User: The target is DNA-deoxyinosine glycosylase from the Terrabacteria group.

Target sequence: MKTEKLVHPFLPVYDENTRVLILGSFPSVKSREAGFYYMNPHNRFFQVLGALLNENLVDASVEEKTKLLLKHRIGLFDVVRSCKIKGSQDASITEVEVNDLAKIIRESRVERIFLNGKLAYKLFLKYFPQYASRATLLPSTSPANASYRLTDLIEKWQVILF

Starting minibinder: MEALERLLGDPEEFIREAARLMLEMGAEELREEIWRMFDFTDDLFEFKELMELVEREAERIRREQ

Computed backbone of the complex, before any changes:
């Protein structure tokens, strides 16, 4: 089966006051279908951030999630604008075009950038080496990172509250 | 597969059960089911690492039988 080109279908979350930018690589199928970040029910992202921020992010609507993130000066986006993803046997990404992350950084007060998972981190360093000093790899909140318990993730992700 | 979902959060048991299913249904079929169920399109390295751990555990179980 020939792989299709995938394009990032929704907007970044940020405003002029955003201090922390959290980046994934490219949104999952369920996130693309829902039109928002980390919408796979097994992704622990909102459980982690909810615990750290003392907010009920898990049950919040997309609008409320956005308001709460901006309240805490947290931005969300992904490194990849478009790509091809080969299926489970290859489990690979090709033909990568990246989002204009420099624009977000210029338009905000981003001090630190956290990469949710190894692919995001690898691609970020490749395409945005000028921002490497602000970048920190965090263990993926994805269900694929099955070796991390929720409590382990919360412990590691505490660094976003610097 | 429902059993695997309930083992999320218990790494050792998750990997052991996935390895058992791999021996039962085959590596290719299990890999496809995990790919589909967990929606791994955005964490490709973690998916690959998980499948390597599962394959290693399956090989260990097969040798121990």
């Amino acid at each position: 089966m020939k792989t299709e080109k995938l394009v990032h279908p929704f907007l970044p979350v940020y405003d002029e006051n955003t201090r922390v930018l959290i980046l994934g690589s490219f949104p999952s199928v369920k996130s693309r279908e829902a039109g928002f970040y980390y919408m796979n029910p097994h992704n622990r992202f909102f459980q982690v951030l909810g615990a750290l921020l003392n907010e009920n992010l898990v049950d919040a609507s997309v609008e409320e999630k956005t308001k709460l993130l901006l309240k805490h000066r947290i931005g969300l986006f992904d490194v990849v604008r478009s790509c091809k993803i080969k299926g489970s046997q290859d489990a690979s990404i090709t033909e990568v075009e990246v989002n204009d992350l420099a624009k977000i950084i210029r338009e905000s007060r981003v001090e630190r950038i956290f990469l949710n998972g190894k692919l995001a981190y690898k691609l970020f360093l490749k395409y945005f080496p000028q921002y490497a000093s602000r970048a920190t790899l965090l263990p993926s909140t994805s269900p694929a990172n099955a070796s991390y318990r929720l409590t382990d993730l919360i412990e590691k992700w505490q660094v976003i509250l610097f | 597969m429902e059993a695997l979902e309930r083992l999320l959060g218990d790494p050792e048991e998750f990997i052991r059960e996935a390895a058992r299913l791999m021996l039962e249904m085959g590596a290719e079929e299990l890999r496809e089911e995990i790919w589909r169920m967990f929606d791994f399109t955005d964490d490709l390295f973690e998916f690959k690492e998980l499948m390597e751990l599962v394959e290693r555990e399956a090989e260990r179980i097969r040798r121990e039988q």

All structures and binding effects here are computed, not measured.

What does changing the binder's Glu46 to Tyr do?

Model: It is predicted to weaken binding. In helix 4, glutamate hydrogen-bonds to the backbone of target Lys118. Tyrosine keeps the same neighbours but bonds to the backbone of target Ser140 instead, while binder Gly9 and Lys48 lose hydrogen bonds. The ring may be too bulky here.

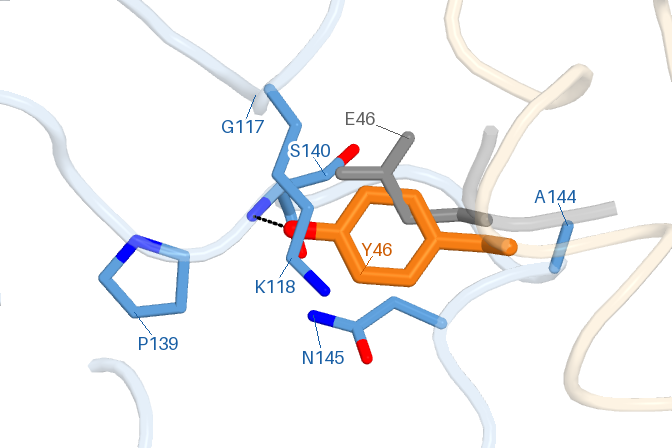
Glu46 (gray) to Tyr (orange), with target residues including Lys118 and Ser140 in blue. Each close-up shows one of several predicted models, with close polar atoms joined by dashes; the text counts only contacts that most of the models share.

User: What about Thr41 to Phe?

Model: The predicted effect is negative. This threonine, in the loop between helices 3 and 4, touches target Ile85. Phenylalanine also reaches target Leu6, Phe26 and Ile93, so the contacts alone do not explain the setback.

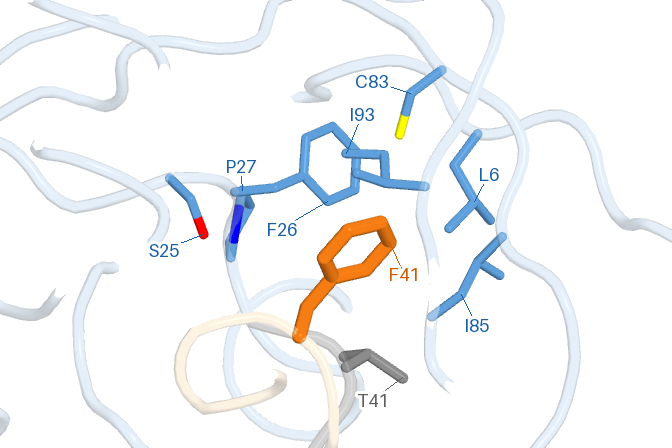
Thr41 to Phe, with target Leu6, Phe26, Ile85 and Ile93.

User: And Asp39 to Lys, in the same loop?

Model: This is expected to reduce affinity. Aspartate hydrogen-bonds to target Ser28 and the backbone of Val29 and Lys30, whereas lysine merely rests against Val29. Backbone NH groups suit a carboxylate, and a positively charged amine cannot accept their hydrogen bonds.

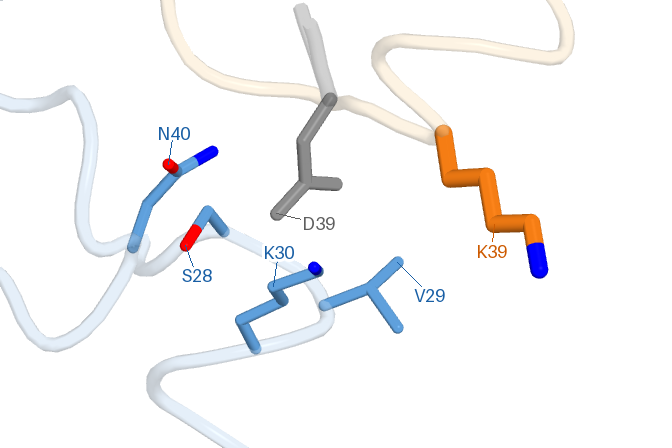
Asp39 to Lys, with target Ser28, Val29 and Lys30.

User: How does Thr41 to Trp fare?

Model: It is predicted to weaken binding. Tryptophan extends beyond target Ile85 to Leu6, Phe26, Cys83 and Ile93, while binder Trp35 loses target Ala91. As with phenylalanine, accommodating a large ring may cost more than the added packing returns.

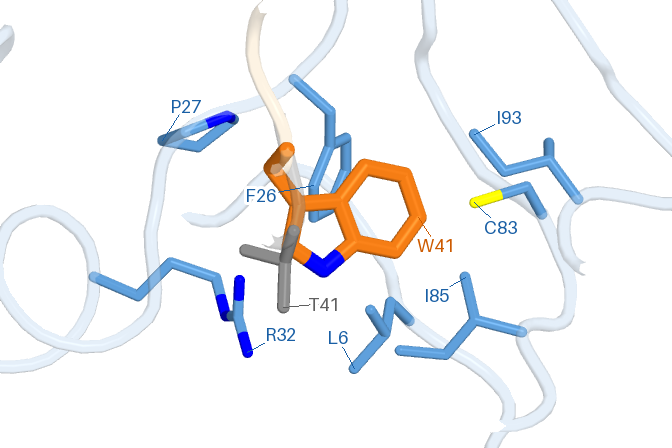
Thr41 to Trp, with target Phe26, Cys83 and Ile85.

User: What happens with Phe40 to Met?

Model: The predicted effect is positive, and this variant becomes the incumbent, the best design so far. In the loop, phenylalanine lies against target Pro143 and Ala144; methionine touches only Ala144 in this model. Binder Asp39 gains packing with target Lys30, and binder Leu50 with target Ala146, suggesting that a flexible side chain lets its neighbours settle closer.

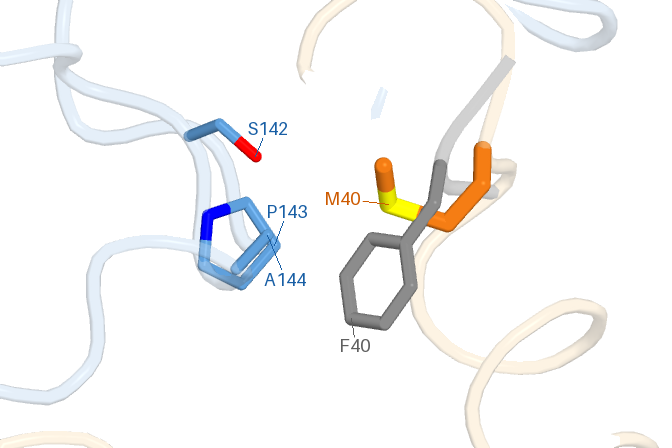
Phe40 to Met, with target Pro143 and Ala144.

User: And Trp35 to Phe, in helix 3?

Model: Predicted binding is about the same, so the incumbent stays. The smaller ring keeps target Gly87 and Ser88 but gives up Ile85 and Ala91, contacts that appear dispensable for this position.

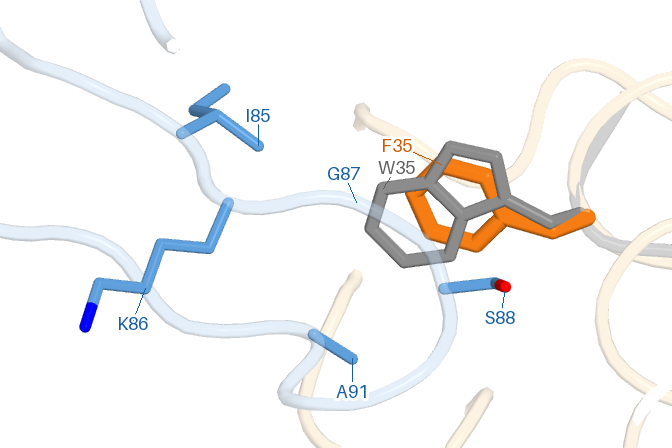
Trp35 to Phe, with target Ile85, Gly87, Ser88 and Ala91.

User: What does Asp39 to Leu do?

Model: It is expected to reduce affinity sharply. Leucine resembles aspartate in shape, but its side chain forms no hydrogen bonds and touches only target Val29. Binder Leu8, Phe14 and Leu50 also lose packing, so the disturbance seems to spread.

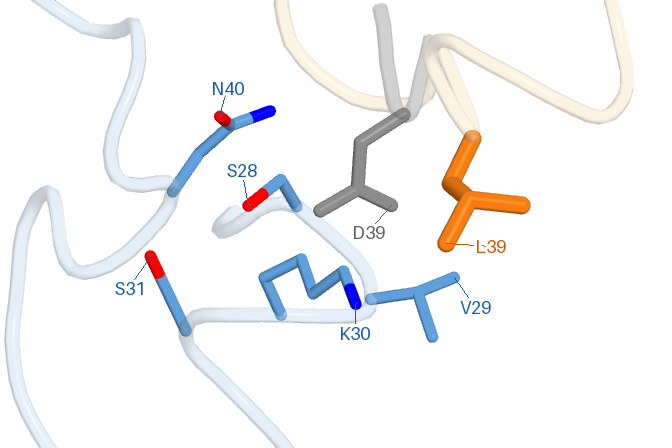
Asp39 to Leu, with target Ser28, Val29 and Lys30.

User: How about Phe45 to Leu, in helix 4?

Model: This is predicted to strengthen binding, and it joins Met40 in the incumbent. Phenylalanine contacts target Lys118, Leu119 and Lys122; leucine keeps Lys118 and Leu119. A smaller hydrophobic group may fit them more comfortably, though no new contact accounts for the gain.

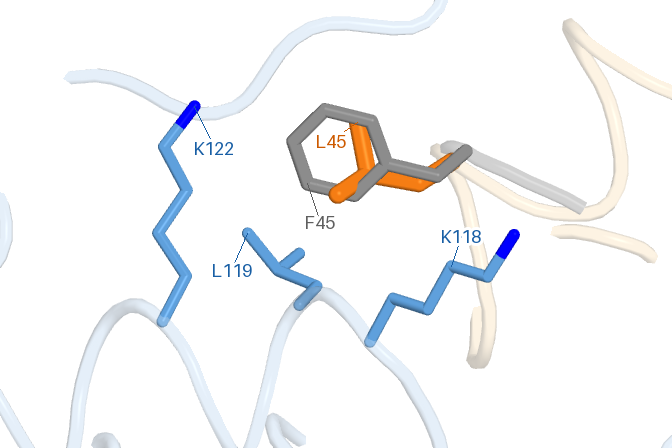
Phe45 to Leu, with target Lys118, Leu119 and Lys122.

User: And Phe14 to Tyr, in helix 2?

Model: The predicted effect is strongly negative. Phenylalanine sits against target Ala146, but the variant cannot be placed reliably on the target, leaving its contacts unknown. The added hydroxyl might be poorly tolerated in a nonpolar space.

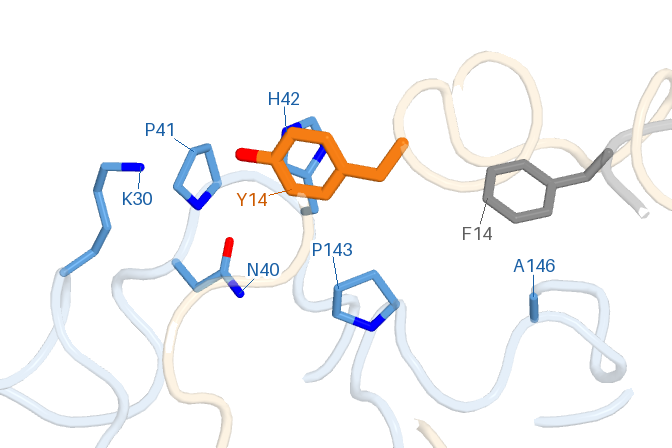
Phe14 to Tyr, overlaid on the earlier design's pose, with target His42, Pro143 and Ala146.

User: What comes of Trp35 to Thr?

Model: Expected affinity is essentially unchanged, and the incumbent keeps tryptophan. Its ring covers target Ile85, Gly87, Ser88 and Ala91, whereas threonine makes no lasting target contact. Together with the phenylalanine variant, this suggests that the ring contributes little overall.

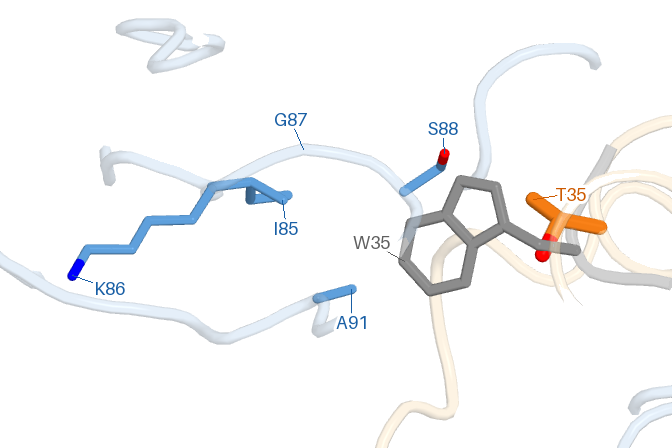
Trp35 to Thr, with target Ile85, Gly87, Ser88 and Ala91.

User: What about Asp39 to Gly?

Model: It is predicted to weaken binding. Glycine only grazes target Ser28, Val29 and Asn40, and aspartate's hydrogen bonds disappear. Binder Asp43 and Lys48 gain hydrogen bonds elsewhere, apparently without making up the loss.

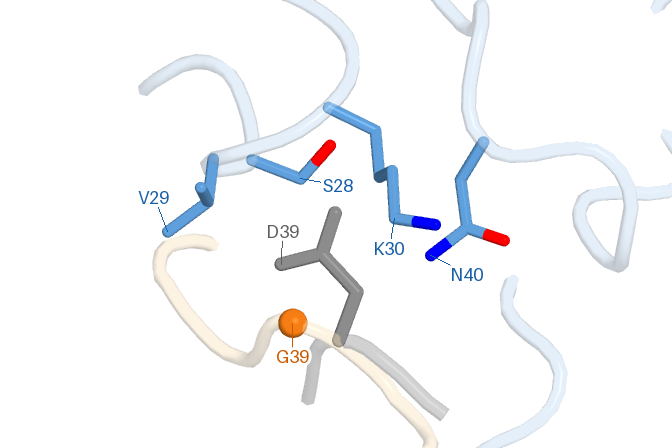
Asp39 to Gly, with target Ser28, Val29 and Asn40.

User: And Asp39 to Val?

Model: This is expected to reduce affinity greatly. Nonpolar valine retains contact with target Val29 but none of aspartate's hydrogen bonds. Binder Phe38 also loses its backbone bond to target Asn40, and a new salt bridge from binder Glu12 to target Arg149 does not rescue the variant.

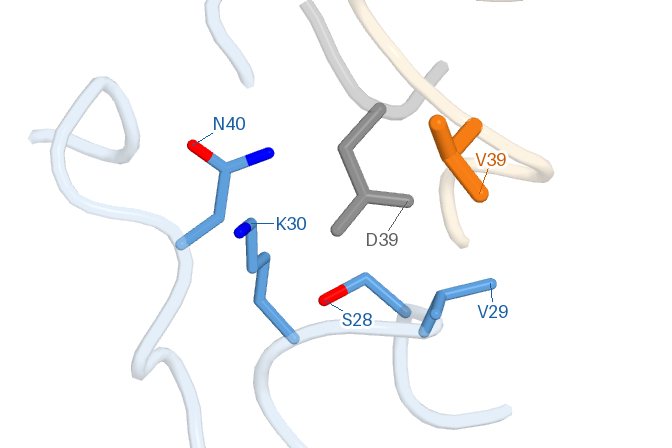
Asp39 to Val, with target Ser28, Val29 and Asn40.

User: How does Leu50 to Ile fare?

Model: It is predicted to weaken binding substantially. From helix 4, leucine reaches target Ala144 and Ala146, while isoleucine reaches only Ala146. Branching next to the backbone may spoil a close fit, and it generally suits helices less well.

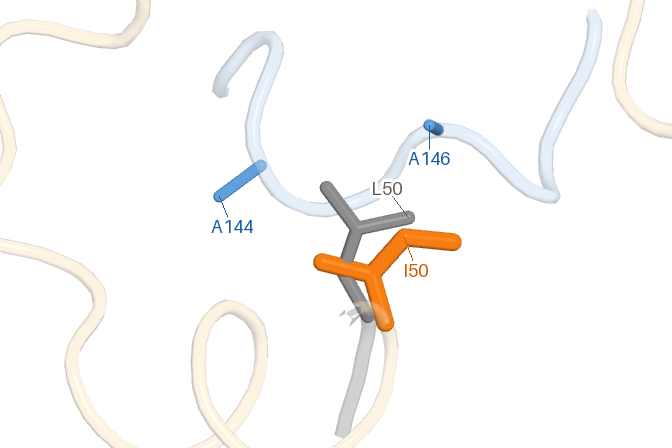
Leu50 to Ile, with target Ala144 and Ala146.

User: What does Asp39 to Gln do?

Model: The predicted effect is markedly negative. Glutamine leans on target Lys30 without reproducing aspartate's bonds to Ser28, Val29, Lys30 and Asn40. Polarity alone seems insufficient; the site probably needs aspartate's short reach, its charge, or both.

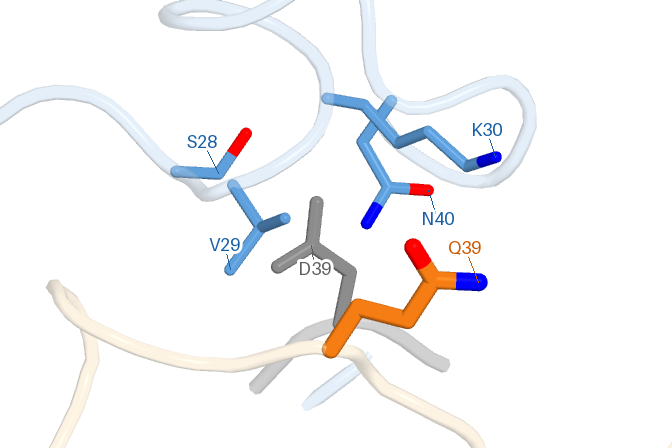
Asp39 to Gln, with target Ser28, Val29 and Lys30.

User: And Glu28 to Arg, in helix 3?

Model: The predicted effect is neutral, so the incumbent stands. Both residues touch target Gln89 and hydrogen-bond to it through their own backbone, which may explain why reversing the side chain's charge matters little.

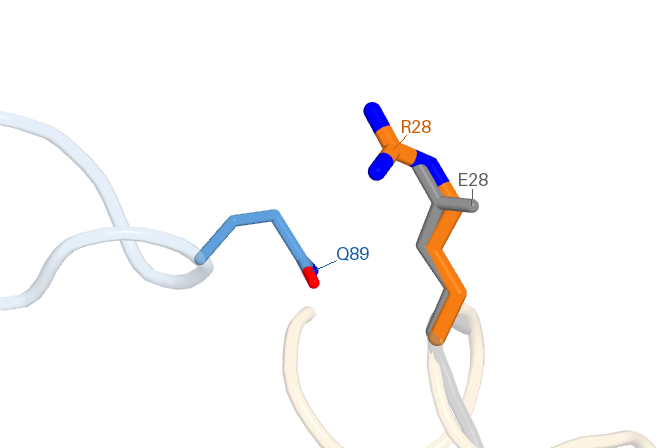
Glu28 to Arg, with target Gln89.

User: What happens with Asp43 to Gly?

Model: It is expected to enhance affinity and is carried into the incumbent. Just before helix 4, aspartate hydrogen-bonds to target Ser140 and contacts Ser142; glycine only brushes Ser142 and Ala144. Binder Asp42 gains a hydrogen bond to target Asn40 while losing its backbone bond to target Ser25. Glycine's flexibility may let the loop adopt a better shape, outweighing the lost contacts.

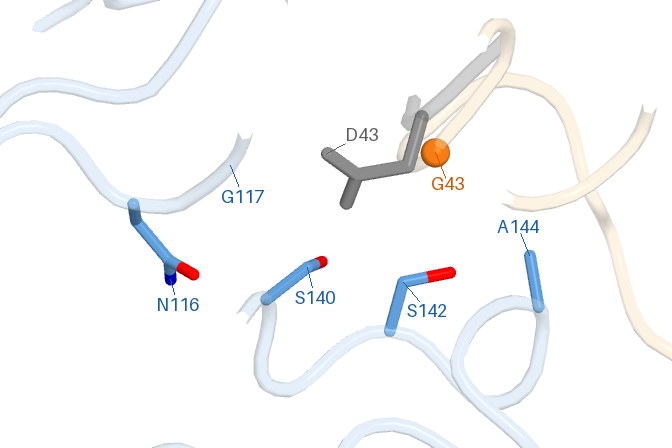
Asp43 to Gly, with target Ser140, Ser142 and Ala144.

User: How about Asp39 to Met?

Model: This is predicted to weaken binding severely. Methionine holds no stable target contact, abandoning aspartate's network around target Ser28. Binder Thr41 gains hydrogen bonds to target Arg32 and the Pro27 backbone, but these seem a poor substitute.

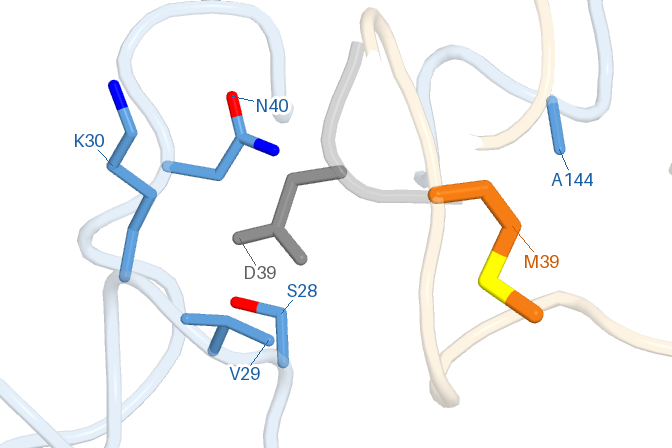
Asp39 to Met, with target Ser28, Val29 and Lys30.

User: Which design is best overall?

Model: It is the incumbent combining Phe40 to Met, Phe45 to Leu and Asp43 to Gly. It is predicted to bind far better than the starting design, with a confidently modelled interface.

Final sequence: MEALERLLGDPEEFIREAARLMLEMGAEELREEIWRMFDMTDGLLEFKELMELVEREAERIRREQ

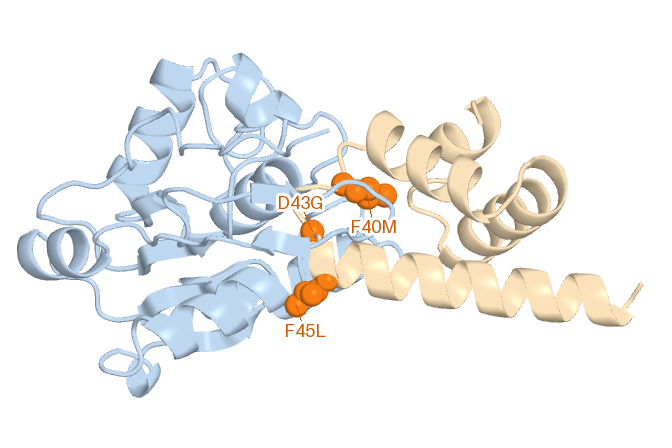
The final complex, with the target pale blue, the binder pale orange and the changed side chains as orange spheres.

User: What does this target want from a binder?

Model: The predictions favor aspartate at binder position 39, hydrogen-bonded to target Ser28 and the backbone of Val29 and Lys30. Every replacement tried there is expected to reduce affinity. In the same loop, they favor flexible methionine at 40, small threonine at 41 and glycine at 43.

Elsewhere, they favor closely fitted hydrophobic side chains: binder Leu45 against target Lys118 and Leu119, binder Leu50 against target Ala146, and phenylalanine at 14. Glutamate is preferred to tyrosine at 46, where it bonds to the target's Lys118 backbone. Binder positions 28 and 35 tolerate the changes tried.

The predictions argue against aromatic bulk at 41, a ring hydroxyl at 14 and isoleucine at 50. Touching more of this target is no guarantee of stronger predicted binding; preserving the aspartate's hydrogen bonds and giving the loop room appear to matter more.